# Fitting an antibody to a bacterial Lrp/AsnC regulator

The surface this antibody Fv covers runs from a helical stretch, across a neighbouring strand, to the loop beyond. It belongs to a bacterial Lrp/AsnC family transcriptional regulator. All structures here are models, and all binding outcomes are computed from them, not measured.

Target: MVTAIVLIKSERDQISSLAKGLIEVKGVAEVYSVAGRYDLVVVVKVQQMDELAQCISDDMRKQRGIVETETLIAFRAFSDQELAIGYDLGLD

Starting design: VH: EVQLLESGGGLVQPGGSLRLSCAASGFTFSFYDMNWVRQAPGKGLEWVSSIGASGRETYYADSVKGRFTISRDNSKNTLYLQMNSLRAEDTAVYYCAGSLVPGIMEVWGQGTTVTVSS VL: DIQMTQSPSSLSASVGDRVTITCRSSQRILEGLNWYQQKPGKAPKLLIFVADELMSGVPSRFRGSGSETDFTLTISGLQPEDSATYYCQQFLSDHLTFGGGTKVEIK

A model of the two together, with the target as the first chain:
């Protein structure tokens, strides 16, 4: 499981329509409209790196209004459930 | 088909300049960080420079800082490396490499050769 | 800069052997390490990212492990086409650094 966080700057008048389009892309788990230097935060979950590139480079780019992206890869996820069972999602 | 194609290498005298280009196709260039990595004859890989997807963030190895300038033109899907004040130790094959995630270089060109010699 | 120390610098092994290459960073880099394969006259190829994730199309005989400062690339059942030089590379820092490389030769 590969988890990535995609930070998106959007054209101002297209933030809502872009968010709605992005949630339909295969591999996109969550889309957040945010305040700050970026307009949207997208959580992507796929099995392999090729699927990540397909999702972000190929499929998400078909949406209108993307100005800039920055992609972060997750080493480890932390949650109450994971801490309770002693399991770390970032394990080998 | 995903491709990176370097050009602009050649023979140059010490103190000279060269500009390398890297043409990208088959992927969304503006979503990728871009990197230059070099390899001197018979030696290992050495990172040279990186540029963020938007072109605003640039990073340089200490050995080239102040002499080399990385840039990109996202409208032309092209990465550049301006190399000034060249030295014999800059002799290498120069690869461009693409990173969807900064620092993970999954796409590589075939390289262009720079030889700095009298 | 984060220094990456790779060992051995070269090794010679037979087809079918288990080969182990180590990489040590000068400071903690979490899982921020990649492995590349380079054959003579060719560009490097990404094999493994984030310490242990195989790239698509990489044979399952390749395995990455480790975290923090100590990392290992293992080839179980060495094949003739695995003759290459292998490099580790950290990406936790904005200044990327490679290990010195390990040349793997077939006897």
């Amino acid at each position: 499981m590969v988890t990535a966080i995609v930070l998106i700057k959007s054209e101002r008048d297209q933030i809502s329509s872009l968010a709605k389009g992005l949630i339909e892309v295969k591999g996109v788990a969550e889309v957040y409209s945010v305040a700050g230097r970026y307009d949207l935060v997208v959580v992507v979950k796929v099995q392999q790196m090729d699927e990540l590139a397909q999702c972000i480079s190929d499929d998400m780019r078909k949406q209108r209004g993307i100005v800039e992206t920055e992609t972060l890869i997750a080493f480890r996820a932390f949650s109450d459930q994971e801490l309770a069972i002693g399991y770390d999602l970032g394990l080998d | 088909e995903v491709q990176l194609l370097e050009s602009g290498g050649g023979l140059v005298q010490p103190g000279g300049s060269l500009r390398l280009s890297c043409a990208a196709s088959g992927f969304t260039f503006s979503f990728y960080d871009m990197n230059w990595v070099r390899q001197a004859p018979g030696k290992g890989l050495e990172w040279v420079s990186s540029i963020g997807a938007s072109g605003r963030e640039t990073y340089y190895a200490d050995s080239v800082k102040g002499r080399f300038t990385i840039s990109r033109d996202n409208s032309k899907n092209t990465l550049y490396l301006q190399m000034n004040s060249l030295r014999a130790e800059d002799t290498a094959v120069y690869y461009c490499a693409g990173s969807l995630v900064p620092g993970i270089m999954e796409v590589w060109g075939q390289g262009t050769t720079v030889t700095v010699s009298s | 800069d984060i220094q990456m120390t790779q060992s051995p610098s070269s090794l010679s092994a037979s087809v079918g052997d288990r080969v182990t290459i180590t990489c040590r960073s000068s400071q903690r880099i979490l899982e921020g390490l990649n492995w590349y394969q380079q054959k003579p006259g060719k560009a490097p190829k990404l094999l493994i990212f984030v310490a242990d994730e195989l790239m698509s199309g990489v044979p399952s005989r390749f395995r990455g492990s480790g975290s923090e400062t100590d990392f290992t690339l293992t080839i179980s059942g060495l094949q003739p086409e695995d003759s290459a030089t292998y490099y580790c590379q950290q990406f936790l820092s904005d200044h990327l650094t490679f290990g010195g490389g390990t040349k793997v030769e077939i006897k």

Numbering is sequential along each chain. Antibody residues are marked VH or VL; unmarked residues are the target's. Each trial mutates the incumbent, the best design so far, and is compared with it.

## The VH loops against helix and strand

Trial 1. What follows from mutating VH serine 54 to arginine, proline 102 to isoleucine and isoleucine 104 to valine? The originals touch, respectively, Glu68, Thr71 (barely), and Met49 with Ile73.

Prediction: The variant scores below the incumbent. VH Arg54 salt-bridges Glu68 and VH Ile102 hydrogen-bonds to Thr71, backbone to backbone. However, VH Val104 loses Ile73 and CDR-H1 loosens from Ser57, perhaps outweighing those gains.

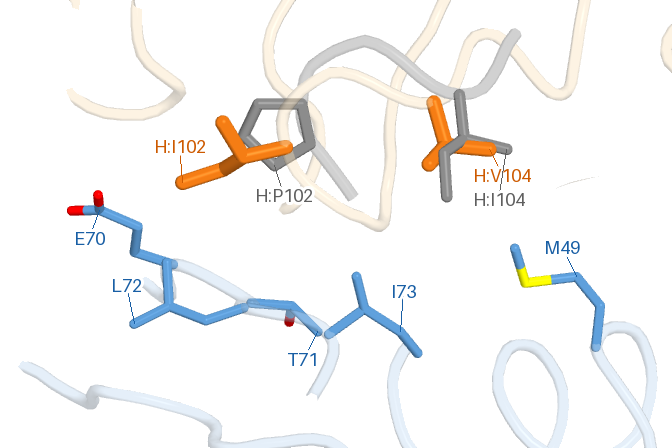
VH proline 102 to isoleucine and isoleucine 104 to valine near Met49, Thr71 and Ile73, with old side chains gray, new ones orange and target residues blue. Dashes in these pictures mark polar contacts in a single prediction; the text goes by what most predictions agree on, which may be fewer bonds.

Trial 2. Suppose VH isoleucine 104 to valine accompanies VH valine 101 to tyrosine? VH Val101 rests against Thr71 and Ile73.

Prediction: Binding is predicted to weaken sharply. The complex cannot be modelled reliably, leaving the cause open.

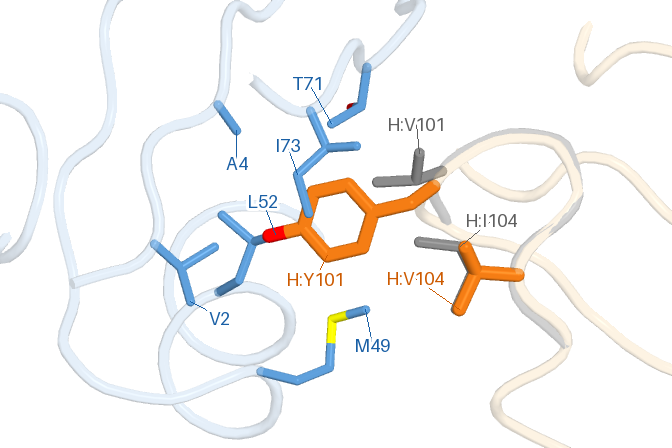
VH valine 101 to tyrosine and isoleucine 104 to valine, overlaid on the earlier pose near Met49, Thr71 and Ile73.

Trial 3. How about VH phenylalanine 27 to tyrosine, threonine 28 to proline and leucine 100 to isoleucine? VH Phe27 grazes Ser57, VH Thr28 hydrogen-bonds to it, and VH Leu100 contacts Leu52, Ala53 and Ile56.

Prediction: This scores below the incumbent. Proline, lacking a backbone NH and a hydroxyl, drops the hydrogen bonds, while VH Ile100 keeps only Ile56. Either loss could loosen the helix contact.

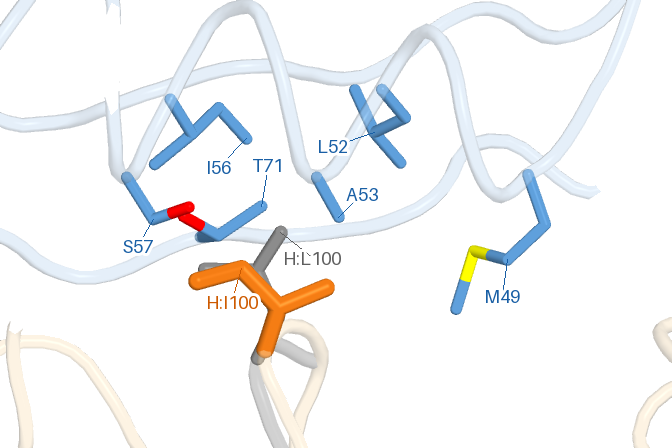
VH leucine 100 to isoleucine beside Leu52, Ala53 and Ile56.

Trial 4. What of VH alanine 53 to serine, VH leucine 100 to glycine and VL serine 56 to leucine? The alanine brushes Thr69, the leucine lies on the helix, and the serine hydrogen-bonds to Asp50.

Prediction: The variant scores far below, with no trustworthy pose. Removing the leucine side chain plausibly leaves a gap, though nothing isolates it.

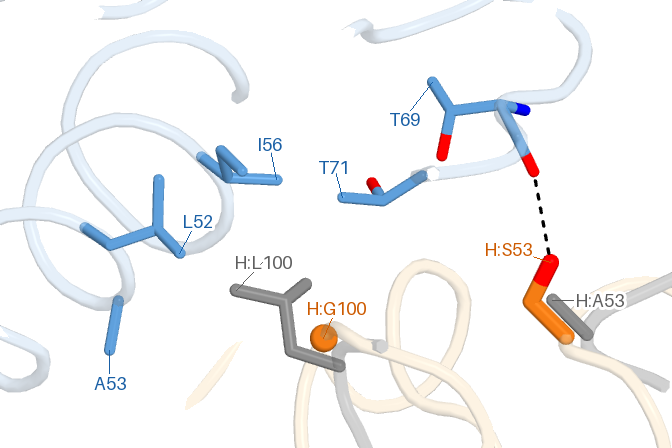
VH leucine 100 to glycine and alanine 53 to serine near Leu52, Ile56 and Thr69.

## The rim and the helical face

Trial 5. What happens with VH glycine 52 to arginine, VL glutamate 53 to lysine and VL leucine 92 to tyrosine? The glycine has no steady contact, the glutamate skims Met1 and Val2, and the leucine meets Phe75.

Prediction: The variant scores above the incumbent and replaces it, carrying all three mutations forward. The new residues make faint contacts at most, which do not explain the gain.

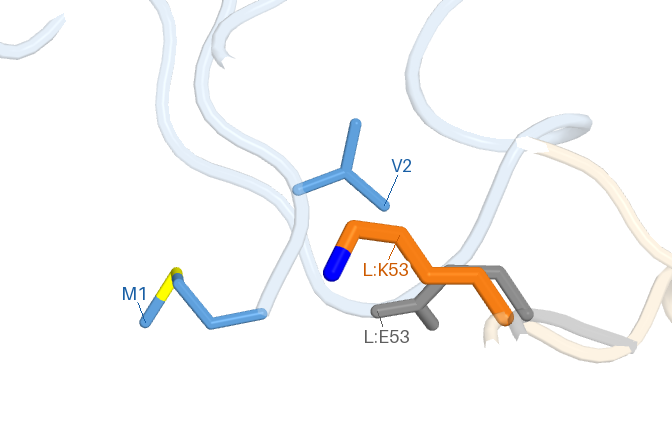
VL glutamate 53 to lysine beside Met1 and Val2.

Trial 6. How do VH phenylalanine 31 to glutamine and leucine 100 to threonine fare? The ring spans Ile56, Ser57, Arg61, Ile66 and Thr69; the leucine covers the adjoining helix.

Prediction: The variant is predicted to bind much worse. VH Gln31 hydrogen-bonds to Arg61 but leaves both isoleucines, and VH Thr100 hardly reaches the target. Losing both hydrophobic side chains together is probably costly.

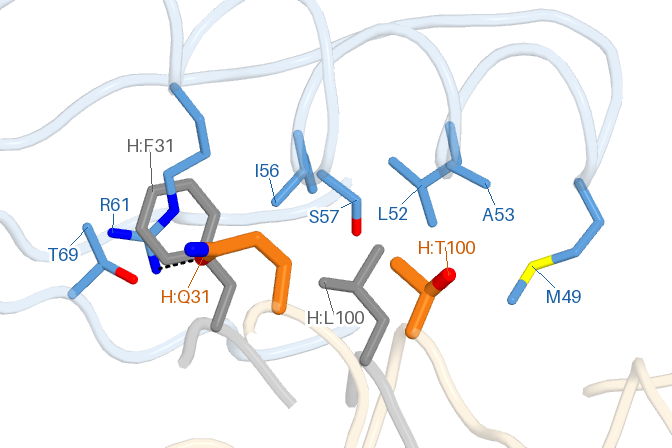
VH phenylalanine 31 to glutamine and leucine 100 to threonine near Leu52, Ile56 and Arg61.

Trial 7. And VH serine 54 to arginine, arginine 56 to glutamate and valine 101 to threonine? The serine touches Glu68, the arginine salt-bridges it, and the valine contacts Thr71 and Ile73.

Prediction: This scores far below. VH Arg54 takes over the salt bridge, VH Glu56 disengages, and VH Thr101 retains only Ile73. An acid near Glu68 and a more polar CDR-H3 may both hurt.

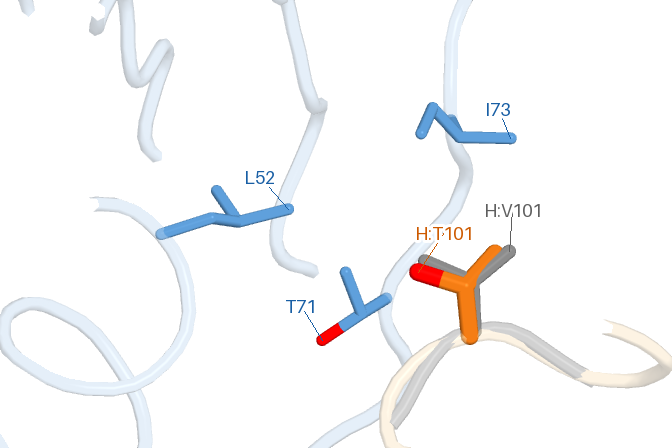
VH valine 101 to threonine beside Thr71 and Ile73.

Trial 8. What comes of VH phenylalanine 31 to tyrosine with VL phenylalanine 49 to leucine? The first lies between helix and strand; the second covers Val2, Met49 and Ile73.

Prediction: The variant scores about level, so the incumbent stays. VH Tyr31 preserves the ring's contacts. VL Leu49 keeps only Met49, suggesting that this framework ring is dispensable.

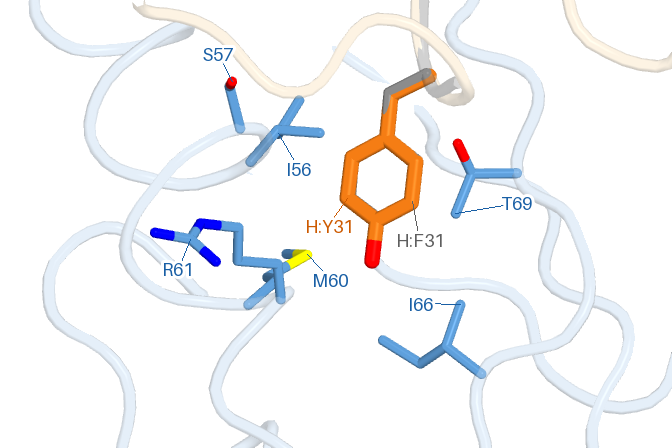
VH phenylalanine 31 to tyrosine among Ile56, Arg61 and Ile66.

## The Phe75 loop and CDR-H1

Trial 9. What about VL leucine 30 to histidine, glutamate 31 to phenylalanine and tyrosine 92 to glutamine? All touch Phe75, the tyrosine faintly, and the glutamate salt-bridges Arg76.

Prediction: Predicted binding hardly changes. VL His30 and VL Phe31 both contact Phe75, and the latter's packing against Arg76 may offset the lost salt bridge.

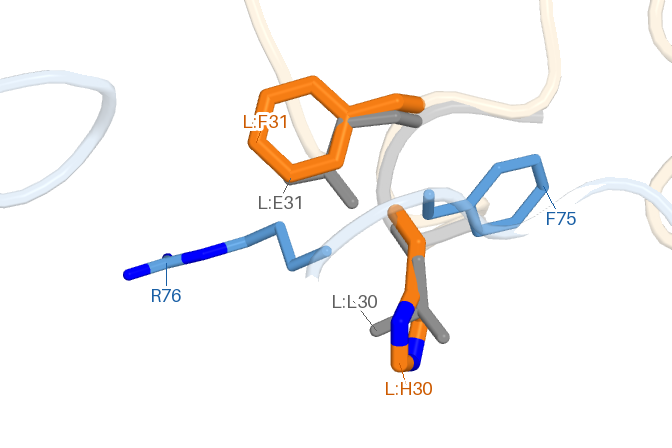
VL glutamate 31 to phenylalanine and leucine 30 to histidine beside Phe75 and Arg76.

Trial 10. Where do VH phenylalanine 31 to histidine, VH serine 54 to threonine and VL glycine 32 to alanine lead? The originals contact the helix–strand junction, Glu68 and, marginally, Phe75.

Prediction: The variant scores far below. VH Thr54 keeps Glu68 and VL Ala32 reaches Phe75. VH His31 hydrogen-bonds to Ile56's backbone but abandons Ile66 and Thr69, a possible cause.

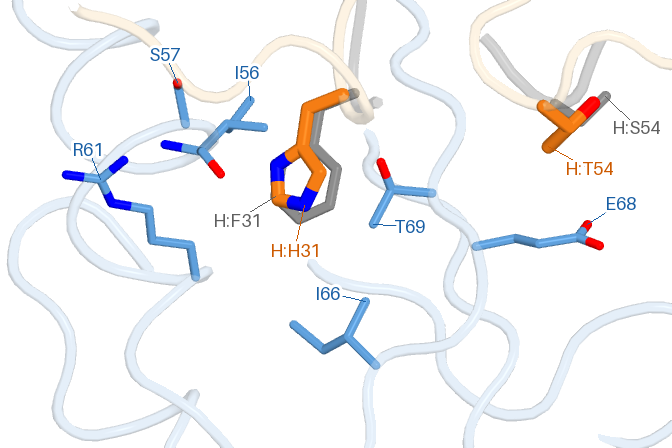
VH phenylalanine 31 to histidine and serine 54 to threonine near Ile56, Arg61 and Glu68.

Trial 11. What if the mutations are VH phenylalanine 31 to threonine, VL glutamate 31 to methionine and VL lysine 53 to threonine? These replace the junction ring, Arg76's salt-bridge partner and a light touch on Met1 and Val2.

Prediction: This roughly ties the incumbent, which stays. VH Thr31 hydrogen-bonds to Ser57 and touches Arg61, while VL Met31 keeps only Phe75. Ring loss alone thus seems insufficient to explain trials 6 and 10.

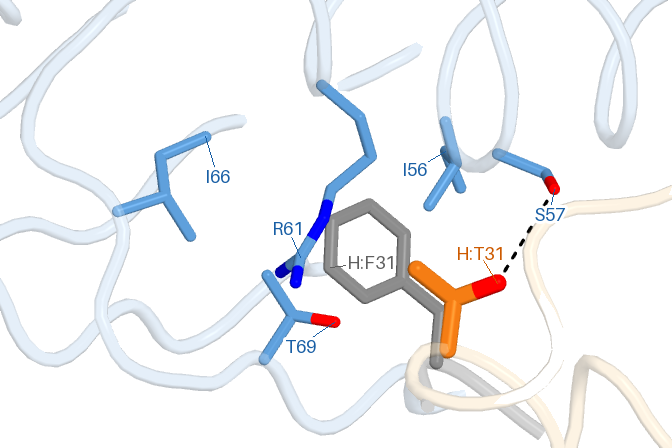
VH phenylalanine 31 to threonine beside Ser57 and Arg61.

## CDR-H3 and the strand

Trial 12. What do VH proline 102 to threonine and glutamate 106 to aspartate bring? The proline grazes Thr71; the glutamate has no stable partner.

Prediction: The pair is predicted to strengthen binding and joins the incumbent. VH Asp106 remains unengaged, while VH Thr102 hydrogen-bonds to Thr71's backbone. Replacing proline frees an NH for strand pairing, and the hydroxyl may add what isoleucine could not in trial 1.

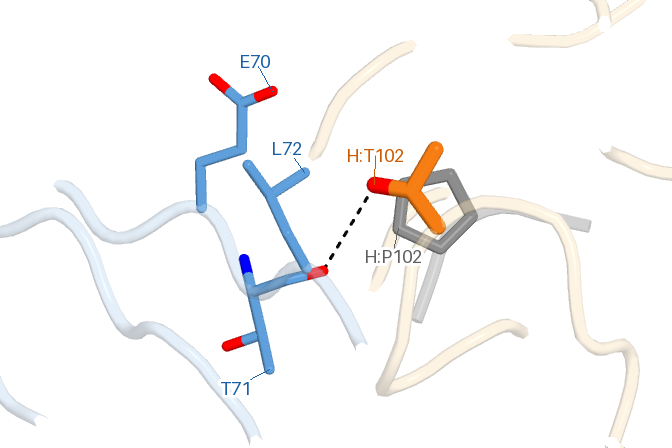
VH proline 102 to threonine along Glu70, Thr71 and Leu72.

Trial 13. How about VH leucine 100 to aspartate, VL lysine 53 to glycine and VL phenylalanine 91 to leucine? The originals now contact the helix, Val2, and Ile73 with Phe75.

Prediction: The variant is predicted to bind worse. VH Asp100 trades hydrophobic packing for a Ser57 hydrogen bond, VL Gly53 loses Val2, and VL Leu91 loses Ile73. Reduced nonpolar coverage is the likely cost.

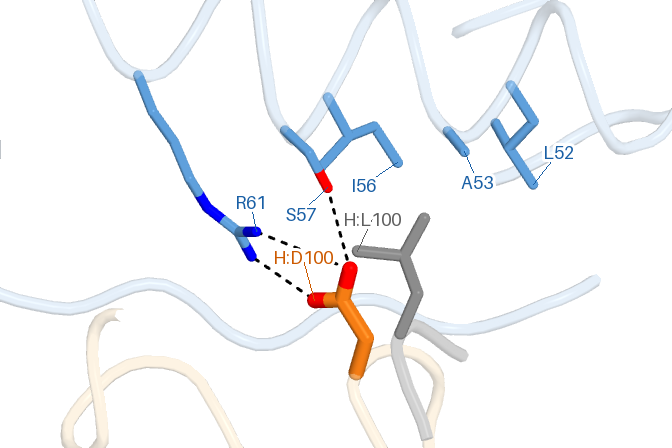
VH leucine 100 to aspartate near Leu52, Ile56 and Ser57.

Trial 14. What results from VH alanine 53 to serine, VH valine 101 to tyrosine and VL phenylalanine 49 to serine? The alanine brushes Thr69, the valine touches Leu72 and Ile73, and the ring covers Val2, Met49 and Ile73.

Prediction: This scores above the incumbent and succeeds it. VH Tyr101 lies against Met49, Leu52 and Thr71 and hydrogen-bonds to Ala53's backbone. VH Ser53 and VH Ser30 bond to Thr69's backbone, while VH Thr28 releases its Ser57 bonds. VL Ser49 barely reaches Met49 and may make room for the tyrosine, which fared differently in trial 2.

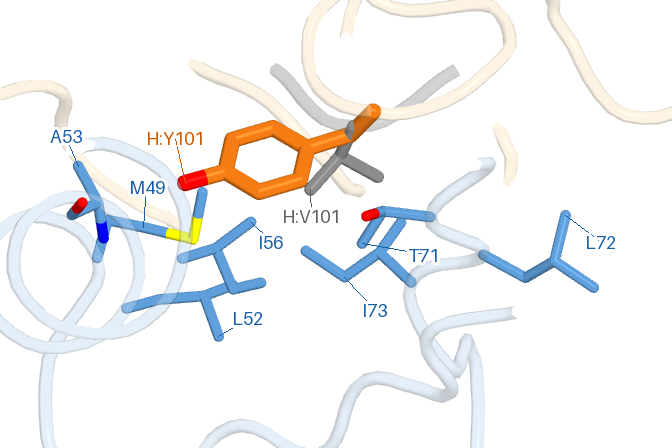
VH valine 101 to tyrosine among Met49, Leu52, Ala53 and Thr71.

## The acidic edge and hydrophobic patches

Trial 15. What follows from VH aspartate 33 to lysine, VH serine 54 to arginine and VL leucine 30 to tryptophan? The aspartate sits near like-charged Glu70, the serine on Glu68, the leucine on Phe75.

Prediction: The variant scores far below. VL Trp30 adds Arg76 and Phe78, and VH Lys33 touches Glu70 without a salt bridge. VH Arg54 bridges Glu68 but approaches Lys9, and VH Arg56 loses its bridge. Crowded positive charge may be responsible.

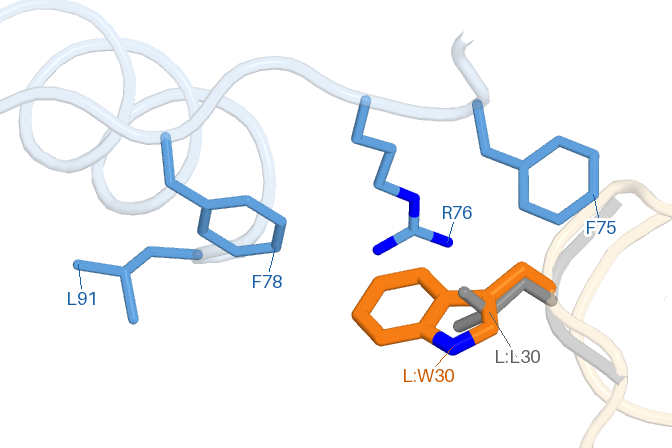
VL leucine 30 to tryptophan beside Phe75, Arg76 and Phe78.

Trial 16. And VH leucine 100 to aspartate, VH tyrosine 101 to phenylalanine and VL glycine 32 to alanine? The leucine now only skims Ile56, Ser57 and Thr71, the tyrosine bonds to Ala53, and the glycine grazes Phe75.

Prediction: Binding is predicted to weaken greatly, and no dependable pose emerges. A charge beside the hydrophobic patch and the missing hydroxyl are both plausible causes.

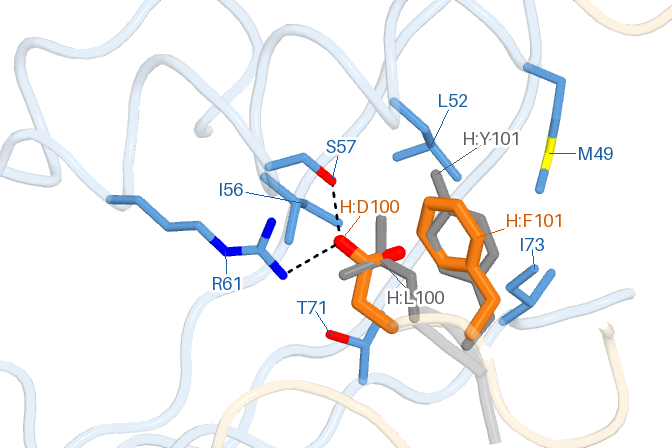
VH tyrosine 101 to phenylalanine and leucine 100 to aspartate near Met49, Leu52 and Ile56.

Trial 17. What of VL serine 56 to tyrosine and tyrosine 92 to tryptophan? The serine now barely meets Asp50; the tyrosine rests on Phe75.

Prediction: The variant scores about even, and the incumbent stays. VL Tyr56 contacts Asp50 and VL Trp92 keeps Phe75, so extra bulk here apparently adds little.

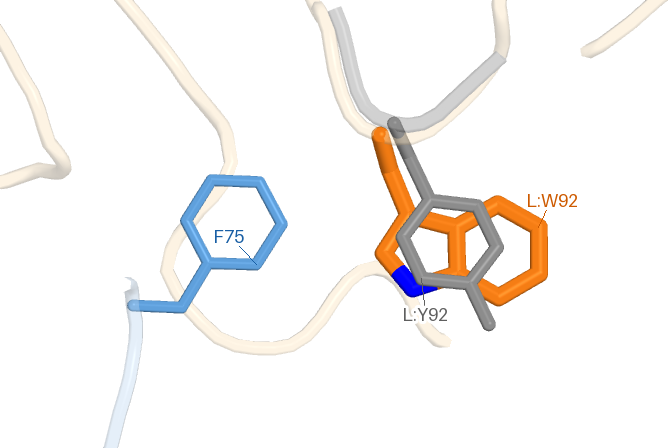
VL tyrosine 92 to tryptophan beside Phe75.

Trial 18. How do VH phenylalanine 31 to leucine, VH aspartate 33 to asparagine and VL phenylalanine 91 to histidine fare? The originals sit by Arg61, Ile66 and Thr69; by Glu70; and by Ile73 and Phe75.

Prediction: This scores far below. VH Leu31 keeps only Thr69, VL His91 loses Ile73, and VH Ser30 loses its strand bonds. These losses probably outweigh any relief from neutralising the aspartate.

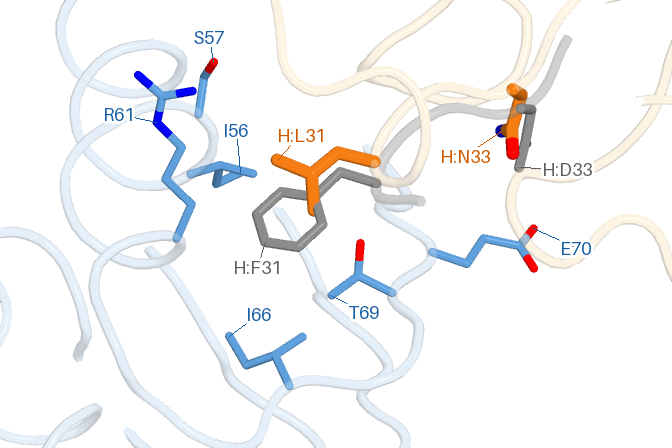
VH phenylalanine 31 to leucine and aspartate 33 to asparagine near Arg61, Thr69 and Glu70.

## What this target wants

The best design combines the mutations of trials 5, 12 and 14 and is predicted to bind far better than the start.

Final design: VH: EVQLLESGGGLVQPGGSLRLSCAASGFTFSFYDMNWVRQAPGKGLEWVSSIRSSGRETYYADSVKGRFTISRDNSKNTLYLQMNSLRAEDTAVYYCAGSLYTGIMDVWGQGTTVTVSS VL: DIQMTQSPSSLSASVGDRVTITCRSSQRILEGLNWYQQKPGKAPKLLISVADKLMSGVPSRFRGSGSETDFTLTISGLQPEDSATYYCQQFYSDHLTFGGGTKVEIK

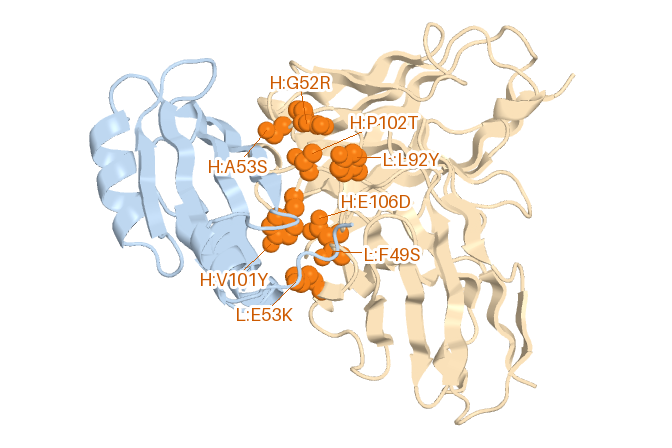
The final complex, with target pale blue, binder pale orange and mutated side chains as orange spheres.

The predictions favor hydrogen bonds to the strand's backbone: VH Ser30 and VH Ser53 at Thr69, and VH Thr102 at Thr71. They favor covering Met49 and Leu52 with VH Tyr101, alongside a small VL 49, and covering Ile73 with VH Ile104 and VL Phe91. At VH 31, phenylalanine or tyrosine preserves the broadest packing, though threonine was tolerated. In the final model, VH Arg56 and VH Arg52 pair with Glu68 and Glu70, while VL acids meet Arg76. Several side chains seem acceptable around Phe75.

The predictions disfavor designs that replace VH Leu100, shorten VH Ile104, shrink VL Phe91 or put arginine at VH 54. Since mutations always came in groups, each preference remains an inference.